# A helical minibinder against a Spiroplasma cellobiose-specific IIA component

A single phenylalanine stands among the aliphatic and charged side chains of this largely helical binding site. The target is the cellobiose-specific IIA component of a phosphotransferase system (PTS) from an unclassified Spiroplasma, and the binder is an 85-residue miniprotein. All structures and outcomes here come from computation, and no affinity has been measured.

Target sequence: MDWEAISFGIITSTASAKSNAFKAIEAAKSKDFNLSNSLIETAKSELSSARKFHMDVVAKEANKEKVEYSVLYIHAEDSLTSAEVIIQLSVQIIDIWKDKK

Starting binder: SMSPDEEVEFRLRRLERLLARDAREIMRRAADLSPEIRAELREKIAEIARIALRKKRPYLEPSIRYLHRLERRDRGGGRGGRRRR

Here is the predicted structure of the unmutated complex.
């Protein structure tokens, strides 16, 4: 199991998710709500894939051996937390533009 | 050099600074909204950030303590004799 590759994959996917969430806000400001919704769904999908993939690998390792924490894995989990917050905020903020103009 | 409790606080402060940076980007994009809407948005951001930091702490503490146990074992000269990559 290549923990470094998994951790970097998670970090990369969450960075892309945050970028797409910010792009979704910009699209909403331009009143392109179809694009905004599509970008949010992409961001959610990227985050979900990173979490599911990592959990699947962790489950396989735990089934054979205990998973040991690493500094890189902790950073990957921090990145997941950050992306979750940004996506949650982006959804609420986009609603402001949908309701107001 | 840092104790486990100090490292937990350090990492939570780093996450808090990251969220504050993102909040500034959000508020910049909201500059043309009314003062009332901007104030409400600031309150929502603060609430969500506070919840996220509170939820992160219980996950972070065990991981940091585990890593500190490994450091003490390595400094004590005890090697597991295991290959690890």
């Amino acid at each position: 199991m290549d923990w470094e590759a998994i951790s970097f994959g998670i970090i990369t996917s969450t960075a892309s998710a945050k970028s797409n969430a910010f792009k979704a806000i910009e699209a909403a400001k331009s009143k392109d709500f179809n694009l905004s919704n599509s970008l949010i769904e992409t961001a959610k999908s990227e985050l979900s894939s990173a979490r599911k993939f990592h959990m699947d690998v962790v489950a396989k390792e735990a089934n054979k051996e205990k998973v040991e924490y690493s500094v890189l894995y902790i950073h990957a989990e921090d990145s997941l937390t950050s992306a979750e917050v940004i996506i949650q905020l982006s959804v609420q903020i986009i609603d402001i533009w949908k309701d107001k103009k | 050099s840092m104790s486990p409790d100090e490292e937990v606080e350090f990492r939570l402060r780093r996450l808090e600074r990251l969220l504050a940076r993102d909040a500034r980007e959000i508020m910049r994009r909201a500059a043309d909204l009314s003062p009332e809407i901007r104030a409400e948005l600031r309150e929502k951001i603060a609430e969500i950030a506070r919840i996220a930091l509170r939820k992160k702490r219980p996950y972070l503490e065990p991981s940091i303590r585990y890593l500190h146990r490994l450091e003490r074992r390595d400094r004590g000269g005890g090697r597991g004799g295991r290959r690890r990559r």

Mutations are always in the binder, and target residues are identified as such. Each design is built on and compared with the template, the best design up to that point.

## The nonpolar patch and its rim

Design 1 makes L41I in helix 2, where the leucine rests against target I93. Predicted binding is essentially unchanged, and the template stays. Isoleucine keeps that contact and also reaches target I96, so either side chain appears to suit this greasy surface.

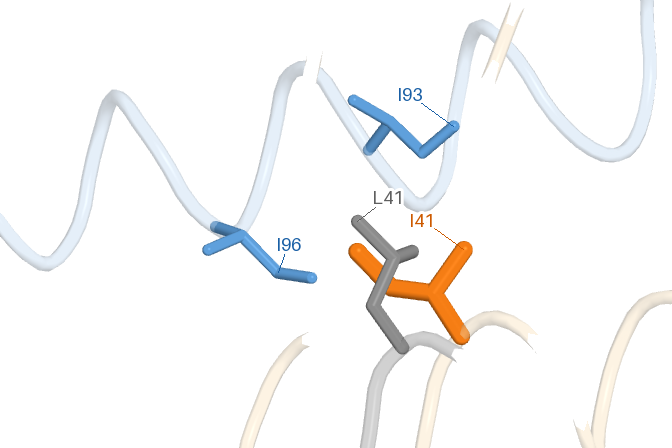
L41I beside target I93 and I96, with the old side chain gray, the new one orange and target residues blue. Only one of the repeated predictions is pictured each time, with dashes for its possible hydrogen bonds; the discussion ignores those that don't recur across predictions.

Design 2 introduces I26A in helix 1, replacing an isoleucine that meets target L89 and I93. The modelled interaction gets stronger, making this the template. Alanine touches target F22 and L89, while binder A30 now reaches target I93 and binder L33 reaches target I96. The smaller side chain probably lets the helix settle more closely.

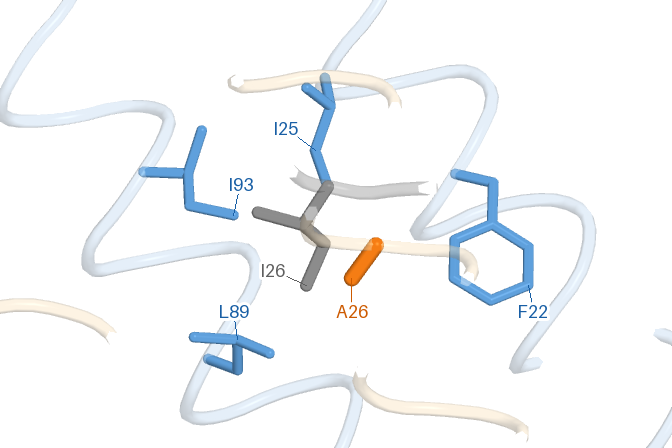
I26A with target F22, I25, L89 and I93.

Design 3 combines D22K/R29V in helix 1. D22 forms a salt bridge with target K18, hydrogen-bonds to target S82 and touches target I86; R29 lies across target F22 and I25 and pairs with target E26. The design scores far below the template and is dropped. Lysine retains only target I86, and valine meets target I25 and K29. Losing both salt bridges, with a positive charge placed near target K18, is a plausible cause, although the mutations cannot be separated.

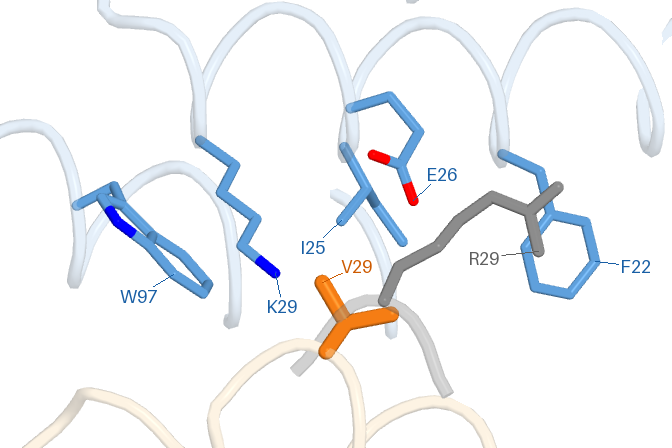
R29V with target F22, I25, E26 and K29.

## The acidic patch and flanking helix contacts

Design 4 carries E7F/Y66R, in helix 1 and a loop, where neither original residue has a persistent contact. Predicted binding is improved, and both mutations are kept. F7 grazes target I74 and R66 grazes target K64, which explains little. The benefit may be indirect, since binder R11 now forms salt bridges with target E77 and D78.

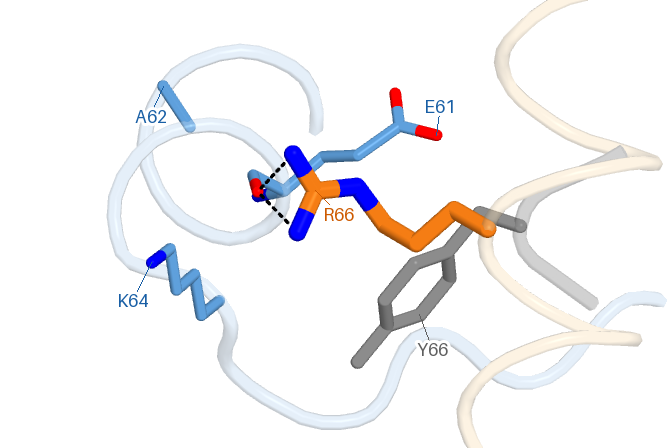
Y66R near target E61, A62 and K64, with the old binder superimposed on the new pose.

Design 5 tests R11Q/D32H. Besides pairing with those acids, R11 leans on target I74, while loop residue D32 pairs with target K29 and touches target W97. The modelled interaction becomes much weaker, so the template stands. Q11 and H32 preserve the nonpolar contacts but lose the salt bridges, suggesting that charge pairing matters at one or both positions.

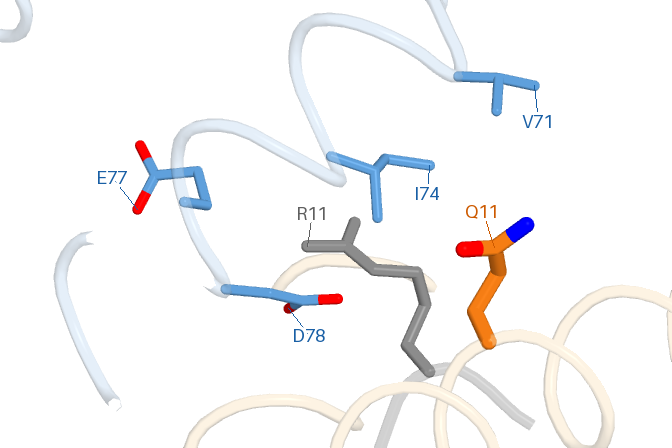
R11Q with target I74, E77 and D78.

In design 6, R11D/L41F replaces the same arginine and the leucine now lying against target I93 and I96. It ranks far worse and is discarded. No reliable binding geometry emerges, so new contacts cannot be assigned. Aspartate could be repelled by the target's acids, and phenylalanine could be too bulky.

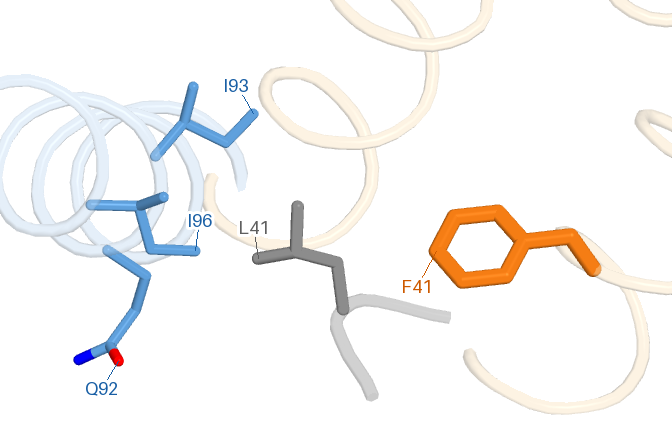
L41F near target Q92, I93 and I96, with the variant superimposed on the template's pose.

Design 7 makes I45L in helix 2, at a residue contacting target L89. This is predicted to improve binding and is carried forward. Leucine keeps the same partner, while new contacts join binder M27 to target L89, binder A30 to target I93 and binder L41 to target Q92. Moving the side-chain branch away from the backbone may let both helices fit better.

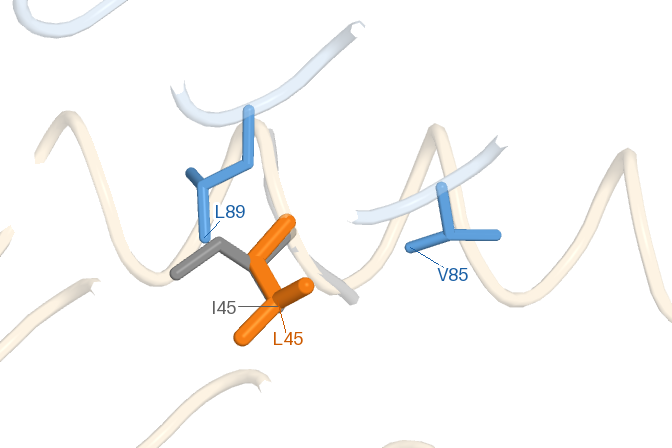
I45L with target V85 and L89.

Design 8 changes only the arginine facing target I74, E77 and D78, through R11L. Predicted binding is reduced, and the arginine stays. Leucine still touches target I74 but cannot pair with the acids. Although binder K56 picks up target E77, this isolated change implies that nonpolar contact alone is insufficient at position 11.

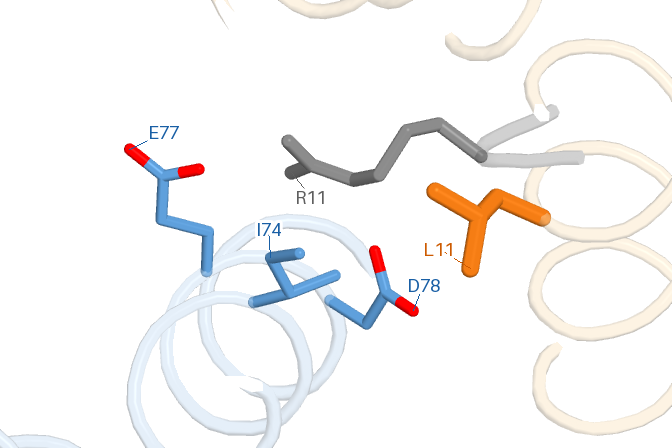
R11L with target I74, E77 and D78.

Design 9 introduces I37E/L67V. I37, in helix 2, touches target I96, whereas L67, in helix 3, has no stable partner. The pair scores above the template and replaces it. Glutamate keeps the contact with target I96 and adds a salt bridge to target K100; valine remains without a partner. The new charge pair is the likelier explanation, though it is not tested alone.

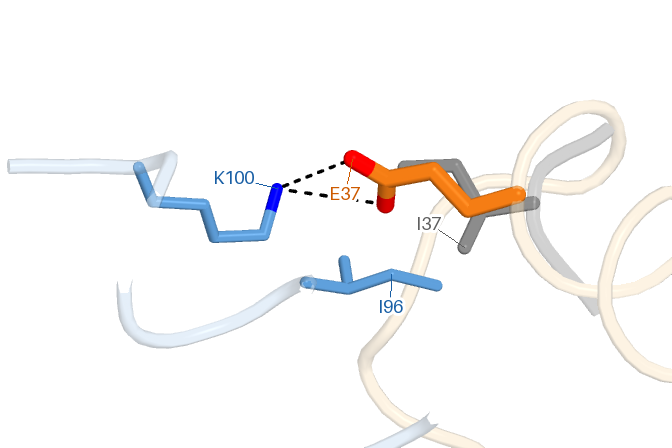
I37E with target I96 and K100.

## The central face of helix 1

Design 10 applies A26I/L45I to the alanine against target F22 and the leucine against target L89. It ranks much worse, leaving the template in place. I26 contacts target I86, L89 and I93, and I45 retains target L89, but binder M27 and A30 lose their contacts and binder D32 loses its salt bridge. Extra bulk at position 26 may hold the helix away, with the branching at 45 possibly contributing.

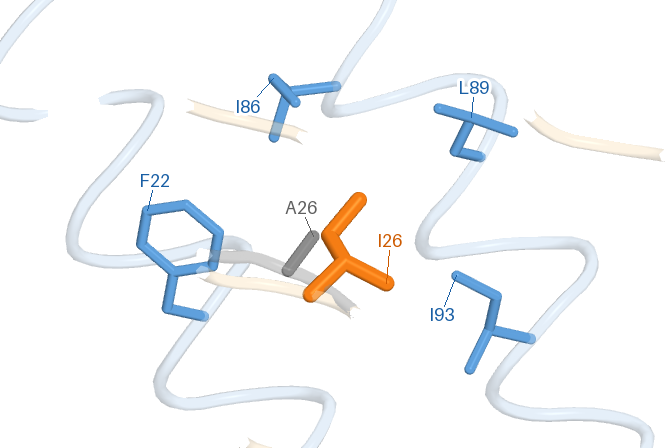
A26I with target F22, I86, L89 and I93.

Design 11 pairs R11K/L15P, altering the arginine at the acidic patch and a leucine resting on target D78 and T81. The modelled interaction gets weaker, and neither mutation is retained. Despite its positive charge, lysine touches only target I74, and proline keeps only target D78. Arginine's longer reach may be needed, and proline may also distort the helix.

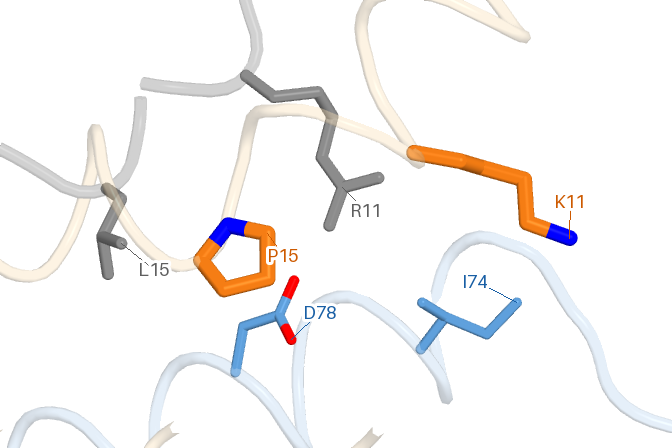
R11K/L15P with target I74 and D78, the old binder superimposed on the new pose.

Design 12 makes D22N, at the aspartate engaging target K18, S82 and I86. The change is predicted to impair binding and is not adopted. Asparagine preserves the hydrogen bond to target S82 and the contact with target I86, but the salt bridge disappears, as do the contacts of binder D32. Because the two side chains are so alike in shape, the negative charge is probably what matters.

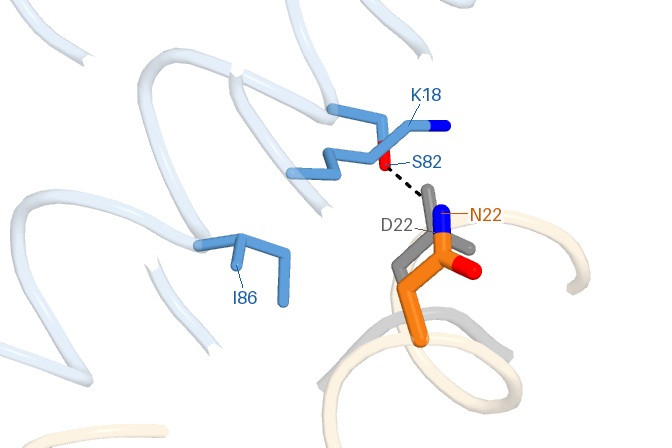
D22N with target K18, S82 and I86.

Design 13 combines L15I/A26I, where leucine meets target D78 and T81 and alanine meets target F22. It scores well below the template, which is retained. I15 keeps the same partners, while I26 presses against target F22, I25, I86 and I93. The binder shifts, and its D22 loses the hydrogen bond to target S82. Crowding at position 26 fits designs 2 and 10, though L15I may share the cost.

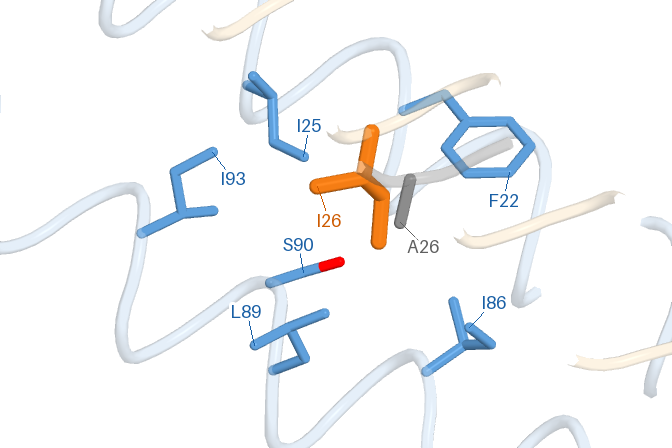
A26I with target F22, I25, I86 and I93.

Design 14 tests D22Y, again replacing the partner of target K18, S82 and I86. Predicted binding is sharply reduced, so aspartate remains. Tyrosine contacts target F22, I86 and L89 and hydrogen-bonds to target S90, but the binder moves, and its M27 and A30 lose their contacts. The ring apparently disturbs the fit while also giving up the salt bridge.

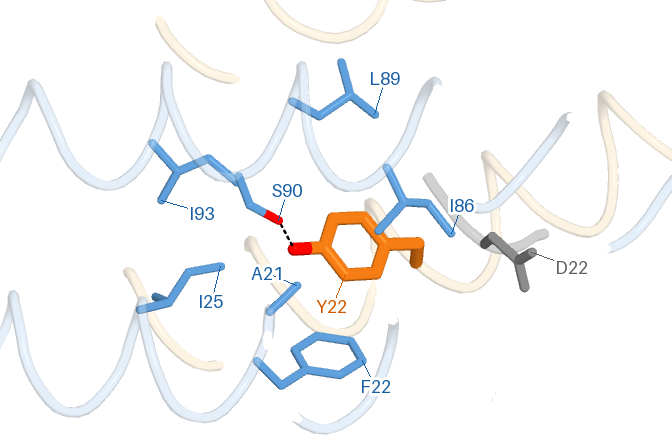
D22Y with target F22, I86, L89 and S90.

Design 15 carries R14A/L19K. R14 only brushes target V71, I74, H75 and D78, while L19 sits on target S82 and V85. The modelled interaction is far weaker, and the pair is set aside. Alanine merely skims target D78, and lysine keeps target S82 but loses target V85. A charge in place of that hydrophobic contact is a likely penalty, although R14A may contribute.

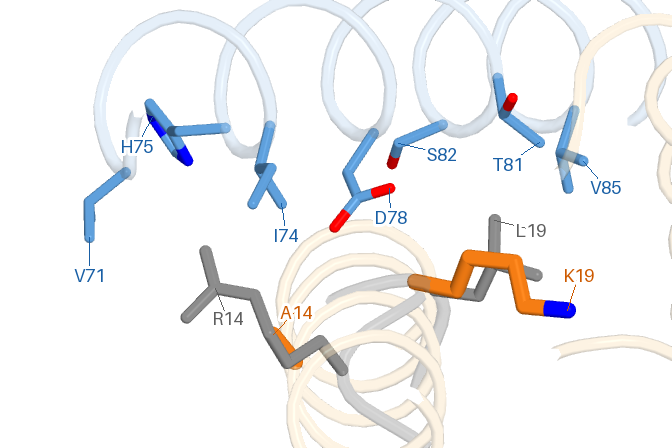
R14A/L19K with target I74, H75, D78, S82 and V85.

## The loop at the edge of the site

Design 16 makes R66Y, replacing an arginine that now touches target A62 and hydrogen-bonds to the backbone of target E61 and A62. It ranks about level with the template, which is kept. Tyrosine lies against target E68 and Y69 instead, suggesting that this peripheral position can use either set of contacts.

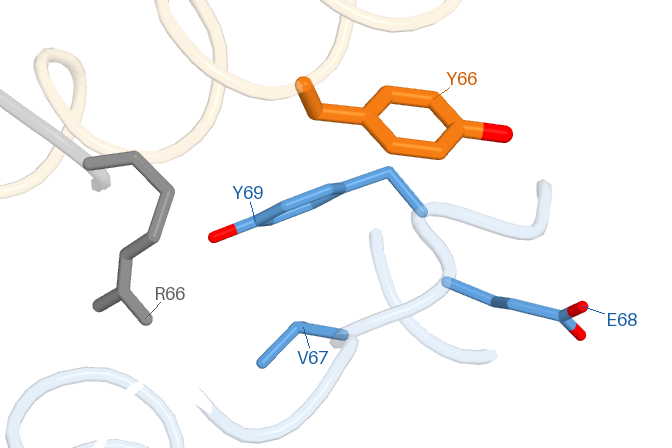
R66Y with target V67, E68 and Y69, the old binder superimposed on the new pose.

## What the target favors

Design 9 is the best overall and ranks far above the starting binder, with a confidently predicted interface. It carries E7F/I26A/I37E/I45L/Y66R/L67V.

Final binder: SMSPDEFVEFRLRRLERLLARDAREAMRRAADLSPEERAELREKLAEIARIALRKKRPYLEPSIRRVHRLERRDRGGGRGGRRRR

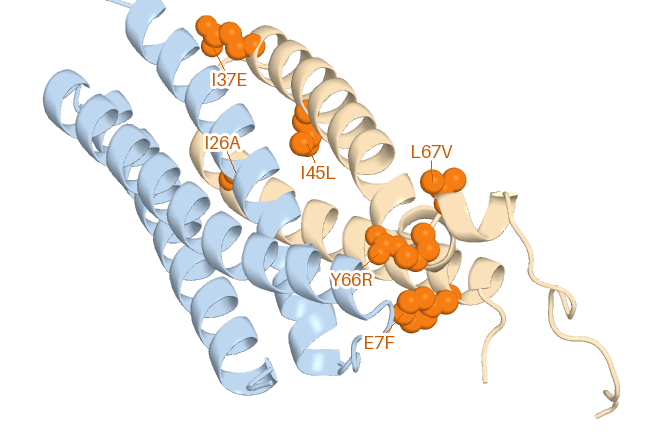
The final complex, with the target pale blue, the binder pale orange and side chains that differ from the start shown as orange spheres.

The predictions favor a close-fitting nonpolar center bordered by matched charges. Binder L19, L41 and L45 cover target V85, L89, I93 and I96, while a small alanine at position 26 sits against target F22. Leucine is preferred to isoleucine at 45, whereas either serves at 41.

Among the charges, single mutations support arginine at 11, facing target E77 and D78, and aspartate at 22, facing target K18 and S82. Binder R29, D32 and E37 pair with target E26, K29 and K100, respectively, but their support comes only from combined mutations. Position 66 accepts arginine or tyrosine.

The predictions argue against bulk at 22 or 26, against removing or reversing the charges at 11 and 22, and, less certainly, against proline at 15 or lysine at 19. A larger side chain that makes more contacts of its own is not favored when it dislodges its neighbors.